# Nanobody variants against a Caudoviricetes tail terminator

The target is the tail terminator protein from Caudoviricetes.

Target sequence: MAEIQDDTKIYPILSELSACLCNEVGERSCFCGIIVGNDIPLEYAGLECESQVGYVRLISAYPSVDFPEQDATASCVSLMAYSIAVGIVRVWDNTDEDGGPRAAEDVIELSRLMLADMAVIRRTIQCCFGDKFEDIEYIVGAYTPLSGVQGVAGGEQLVTIQERF

Starting nanobody, numbered sequentially rather than by an antibody scheme: DVQLVESGGGLVQPGGSLRLSCAASGFTFSSYIMSWFRQAPGKEREFIGAIAVSGIVEYYADSEKGRFTISRDNSKNTLYLQMNSLRPEDTAVYYCAASLGFYPFHPDFYDYWGQGTLVTVSS

All structures and binding outcomes here are computed predictions, and none is a measurement.

## Round 1: S54E+I56K

In the binder's CDR2, S54 touches target E16, I56 touches target K132 and F133, and both hydrogen-bond to E16 through their backbones. With S54E+I56K, the binder is predicted to bind about as before, so the starting design remains the parent sequence.

Both backbone bonds survive. Binder E54 reaches target P12, and K56 adds a backbone bond to target K132. However, E54 also puts a negative charge beside E16, which may offset the gains.

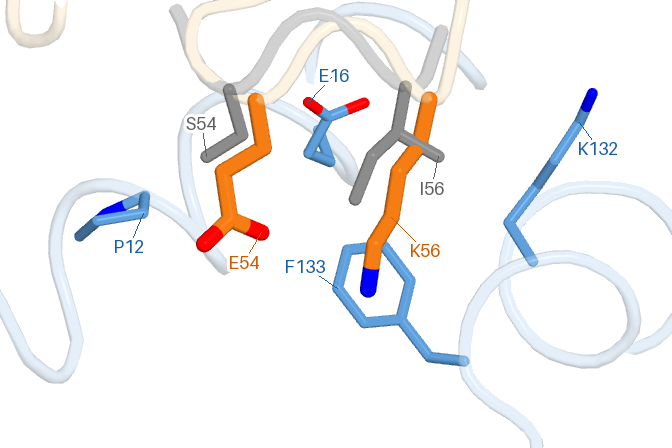
S54E+I56K near target P12, E16, K132 and F133, with old side chains gray, new ones orange and target residues blue. Here and below, any dashes link polar atoms that lie close in one sampled model; the text goes by what most predictions agree on, which may be fewer bonds.

## Round 2: S31A+I56F

Binder S31, in CDR1, hydrogen-bonds to target D6 and, through its backbone, to Y11. Binder I56 lies against target K132 and F133. With S31A+I56F introduced, predicted affinity falls sharply, and the pair is dropped.

The variant has no reliable pose. Alanine lacks the hydroxyl that bonds to D6, and phenylalanine may crowd its site, so either could be responsible.

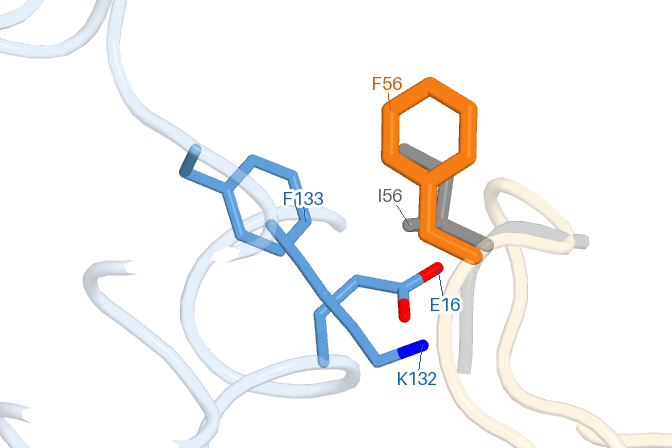
I56F beside target E16, K132 and F133.

## Round 3: I56L+Y103F

Binder I56 contacts target K132 and F133. In CDR3, Y103 lies along target S29 to C32 and hydrogen-bonds to the backbone of E27 and S29. Checked in silico, I56L+Y103F looks like a downgrade, and the parent sequence stays.

The new contacts are uncertain. Leucine moves a side-chain branch and phenylalanine removes a hydroxyl, but this round cannot separate their effects.

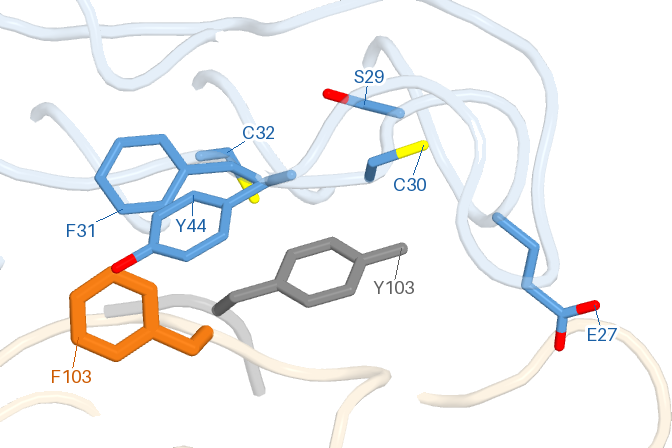
Y103F with target E27, S29 to C32, and Y44.

## Round 4: V53Q+V57N

Two CDR2 valines rest on a target helix: V53 on Y11, P12 and S15, and V57 on E16, A19 and C20, with target K132 alongside. With V53Q+V57N, the binder is expected to bind far less avidly. Neither mutation is kept.

No dependable pose emerges. Polar amides probably fit poorly where compact hydrophobic groups covered the helix, though one mutation could account for the whole loss.

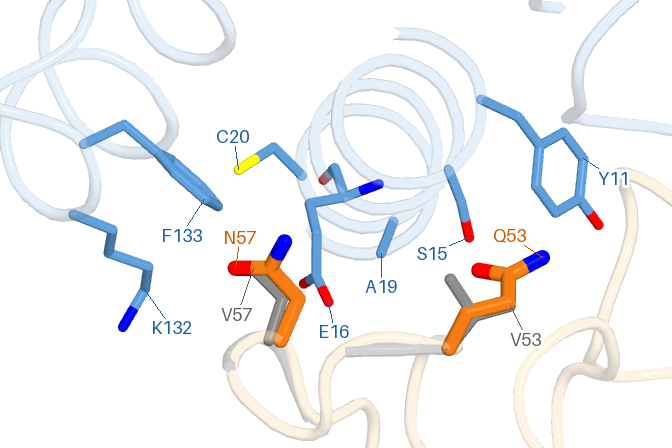
V53Q+V57N overlaid on the parent pose, near target Y11, S15, E16, A19 and C20.

## Round 5: F102I

Binder F102, in CDR3, leans on target G33. With F102I introduced, computed affinity holds about steady, and the parent sequence is unchanged.

Isoleucine only grazes target F31 to I34. Binder V53 gains a backbone bond to target S15, while E58 loses its bond to target N23 and F105 leaves target C22. The aromatic ring at 102 seems dispensable in this background.

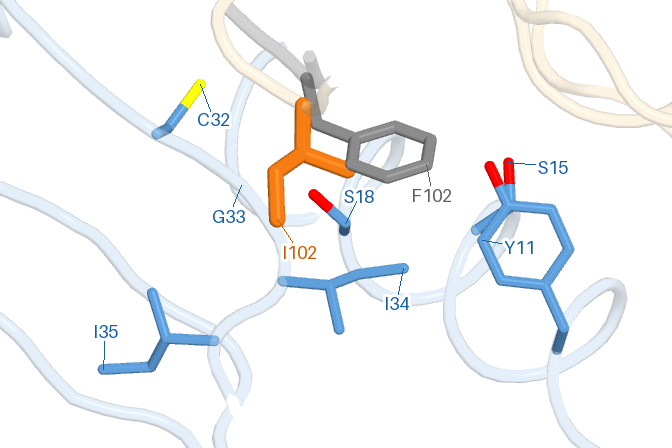
F102I near target S18, C32, G33 and I34.

## Round 6: V57K+Y59F

Binder V57 sits among target E16, A19, C20 and K132, and its CDR2 neighbor Y59 also touches A19. In silico, V57K+Y59F looks like a major downgrade and is not carried forward.

The binder cannot be placed with confidence. A long, charged lysine may suit the valine's site poorly, but the lost tyrosine hydroxyl could also matter.

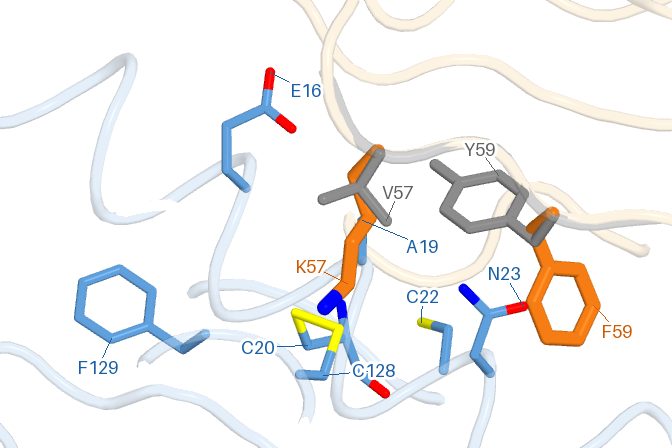
V57K+Y59F overlaid on the parent pose, near target E16, A19, C20, C22 and N23.

## Round 7: S31R+H106F

Binder S31 bonds to target D6 and Y11, whereas H106 in CDR3 has no steady partner. With S31R+H106F, the binder is predicted to bind much less avidly, so the parent sequence stands.

The pose is too uncertain to explain this. Arginine could in principle pair with D6, but may be too long for the serine's place. H106F may also contribute.

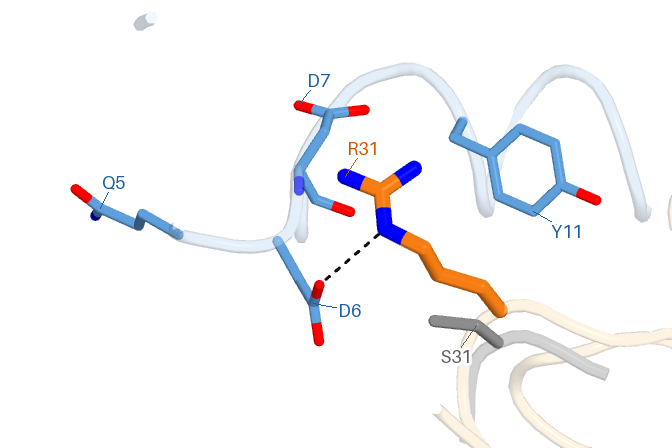
S31R beside target Q5, D6, D7 and Y11.

## Round 8: F102H

The binder's F102 ring, which meets target G33, becomes a smaller, more polar one. With F102H introduced, modelled affinity stays roughly level, and the mutation is not adopted.

Histidine brushes target F31 and C32, and binder E58 loses its backbone bond to target N23. Together with F102I, this suggests that the parent sequence depends little on this side chain.

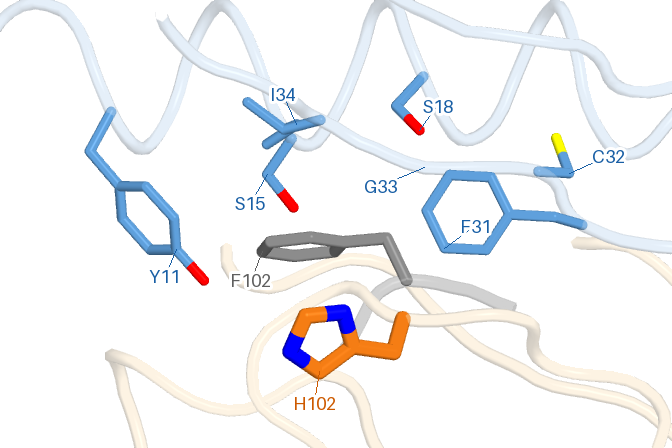
F102H near target F31, C32, G33 and I34.

## Round 9: S54V+F102Y

Binder S54 contacts target E16, and binder F102 contacts target G33. Checked computationally, S54V+F102Y looks like a downgrade and is set aside.

There is no trustworthy pose to inspect. Valine branches close to the backbone and might strain the CDR2 turn, or the added tyrosine hydroxyl might fit badly.

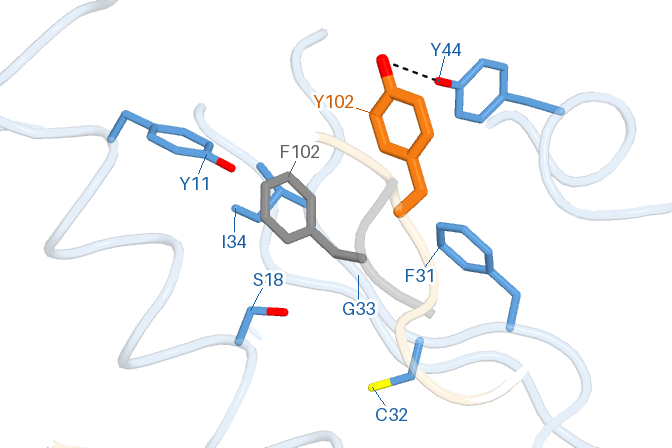
F102Y among target S18, F31, C32, G33 and Y44.

## Round 10: A52V

Binder A52 sits against target E16, just ahead of the CDR2 stretch whose backbone bonds to that glutamate. With A52V, the binder is expected to bind far less avidly, so alanine stays.

The variant's placement is unresolved, but the loss belongs to this single mutation. The likely cause is that valine's extra methyl groups crowd the loop around E16.

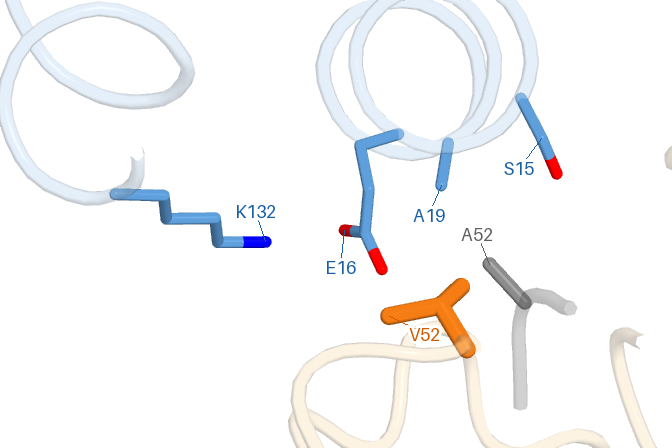
A52V next to target S15, E16, A19 and K132.

## Round 11: V57H

Binder V57 bonds to target E16 through its backbone and nestles against target A19, C20 and K132. With V57H introduced, predicted affinity drops steeply, and the parent sequence is retained.

No reliable contacts can be read. Histidine is larger and more polar than valine, and either property could spoil a close, largely nonpolar fit.

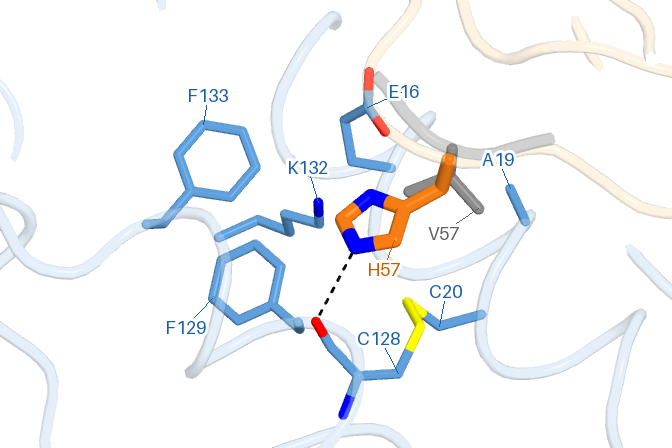
V57H among target E16, A19, C20, F129 and K132.

## Round 12: P104L

Binder P104, in CDR3, touches target C22 and C32. Checked in silico, P104L looks like a wash, and proline is kept.

Leucine makes only slight contact with C32. Binder V53 gains a backbone bond to target S15, but binder Y59, Y103 and F105 lose interactions with target A19, S29 and G26, respectively. The proline ring appears nonessential, and a larger side chain brings no evident benefit.

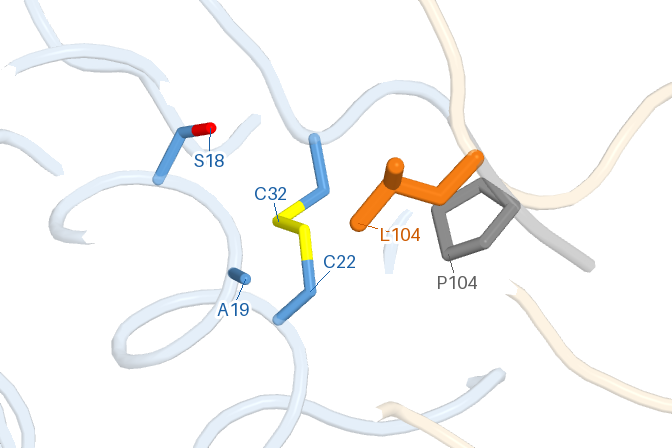
P104L beside target S18, A19, C22 and C32.

## Round 13: A52G+F105R

Binder A52 touches target E16, while F105 in CDR3 covers target C22, G26, E27 and C32. With A52G+F105R, the binder is predicted to bind far more weakly. The pair is discarded.

The pose is uncertain. Glycine may loosen CDR2, and arginine may be a poor substitute for a flat hydrophobic ring despite the nearby E27. Neither effect is isolated.

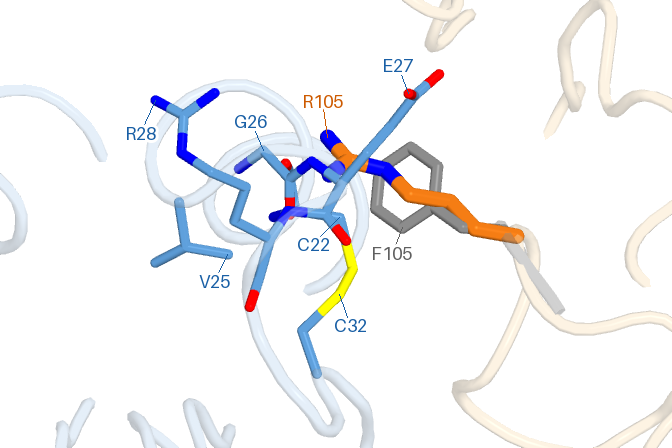
F105R overlaid on the parent pose, near target C22, G26, E27, R28 and C32.

## Round 14: V57K

Binder V57, which contacts target E16, A19, C20 and K132, now becomes lysine with Y59 left intact. With V57K introduced, computed affinity falls sharply, and valine stays.

Again no pose is dependable. V57K is enough to explain round 6, leaving the effect of Y59F unknown. Every replacement tried here is more polar than valine and accompanies a large loss, which suggests a need for a compact hydrophobic side chain.

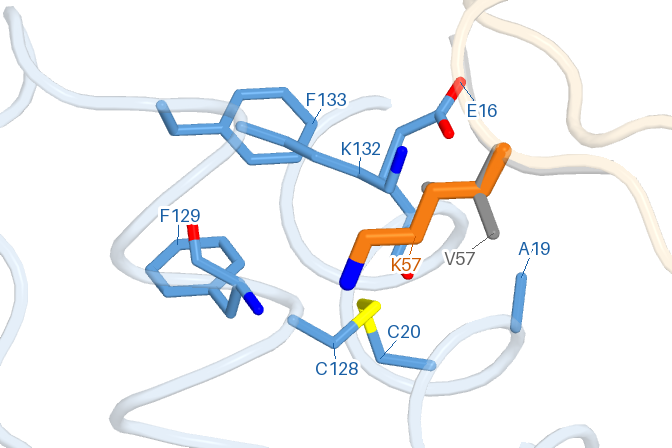
V57K overlaid on the parent pose, near target E16, A19, C20 and K132.

## Round 15: S54M+E58A

In CDR2, S54 touches target E16 and bonds to it through the backbone, while E58 makes a backbone bond to target N23. In silico, S54M+E58A looks like a major upgrade, and it becomes the parent sequence.

Both bonds persist, and M54 also reaches target P12 and F133. Binder V53 gains a backbone bond to target S15, while Y59 leaves target A19 and Y103 loses its bond to target S29 and its contact with C30. Flexible, unbranched methionine may cover hydrophobic surface without the charge of glutamate or the stiffness of valine. E58A may also help by removing a negative charge facing an acidic target, so the credit cannot be assigned.

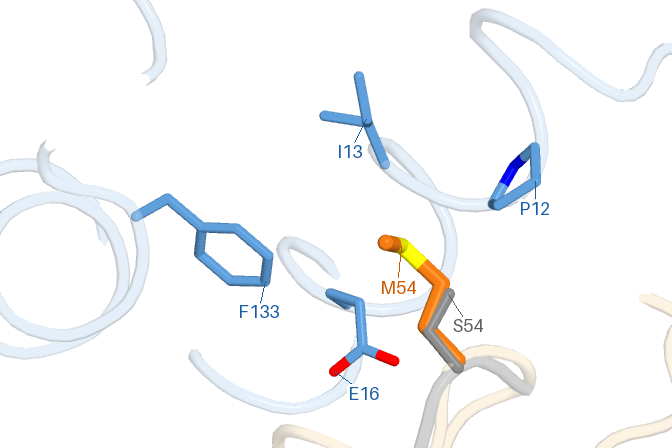
S54M with target P12, I13, E16 and F133.

## Round 16: T28N+I56N

In the new parent sequence, T28 in CDR1 has no steady contact, and I56 rests against target E16, K132 and F133. With T28N+I56N, the binder is expected to bind less avidly, so the S54M+E58A design remains the parent sequence.

Binder N28 gains a hydrogen bond to target D6. N56 makes backbone bonds to E16 and K132 but keeps close packing only with F133. The added bonds may not repay the loss of isoleucine's nonpolar surface, although T28N could carry its own cost.

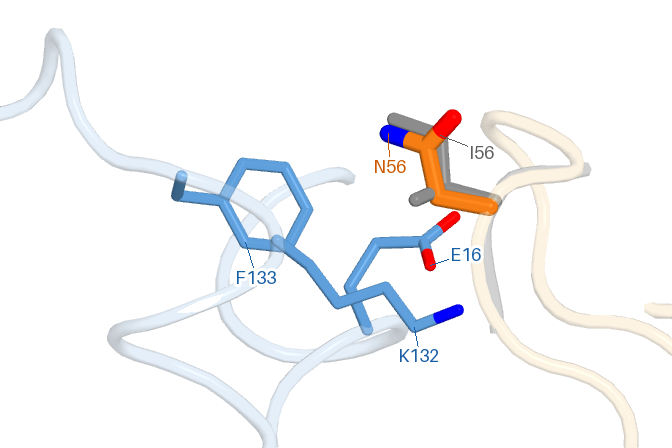
I56N against target E16, K132 and F133.

## Round 17: Y103F

In the parent sequence, binder Y103 now only skims target F31. With Y103F introduced, predicted affinity rises, and the mutation is carried forward.

F103 settles against target F31 and Y44. Binder F105 gains contact with target C49, and binder H106 and F109 with target L47. With no steady target partner for the hydroxyl, removing it probably lets the ring sit better among aromatic neighbors. The loss in round 3 may reflect I56L, or the hydrogen bonds that Y103 still makes in that earlier background.

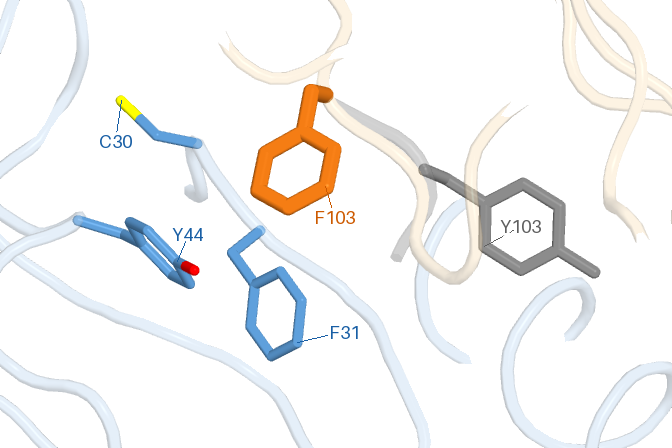
Y103F near target C30, F31 and Y44, with the previous binder overlaid on the new pose.

## The resulting design and what the target favors

The best design overall carries S54M+E58A+Y103F. It ranks far above the start in predicted binding, and its interface is modelled with confidence.

Final sequence: DVQLVESGGGLVQPGGSLRLSCAASGFTFSSYIMSWFRQAPGKEREFIGAIAVMGIVAYYADSEKGRFTISRDNSKNTLYLQMNSLRPEDTAVYYCAASLGFFPFHPDFYDYWGQGTLVTVSS

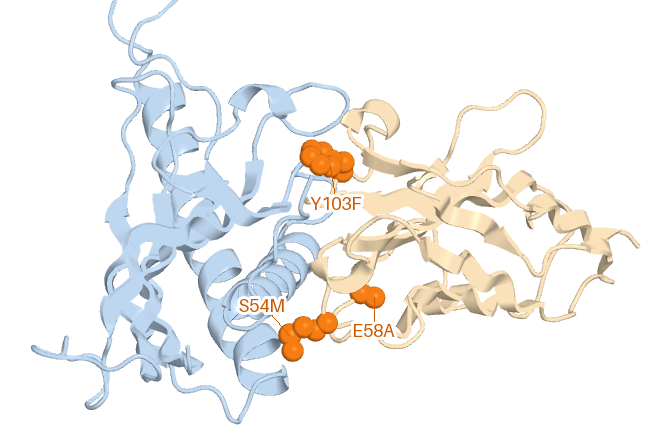
The final complex, with the target pale blue, the binder pale orange and the side chains changed by S54M+E58A+Y103F as orange spheres.

The predictions favor a CDR2 whose backbone, from 54 to 57, hydrogen-bonds to target E16 while nonpolar side chains cover the surrounding surface. The clearest preferences are a small alanine at 52 and a compact valine at 57. Evidence from paired mutations supports binder V53 and I56, alanine at 58, and a methionine at 54 that spans target P12, I13 and F133. In CDR1, the small, polar S31 holds target D6 and Y11.

In CDR3, the favored design presents aromatic rings: F103 against target F31 and Y44, F105 against target E27 and C49, and F109 against target Y44 and L47. Binder F102 bonds backbone to backbone with target C32. Positions 102 and 104 tolerate the single mutations tried in the starting background.

The predictions argue against added bulk at 52 and against large polar or charged side chains at 57. They also disfavor a hydroxyl at 103 once it has no partner on the target, so a mutation is best judged in the sequence that will carry it.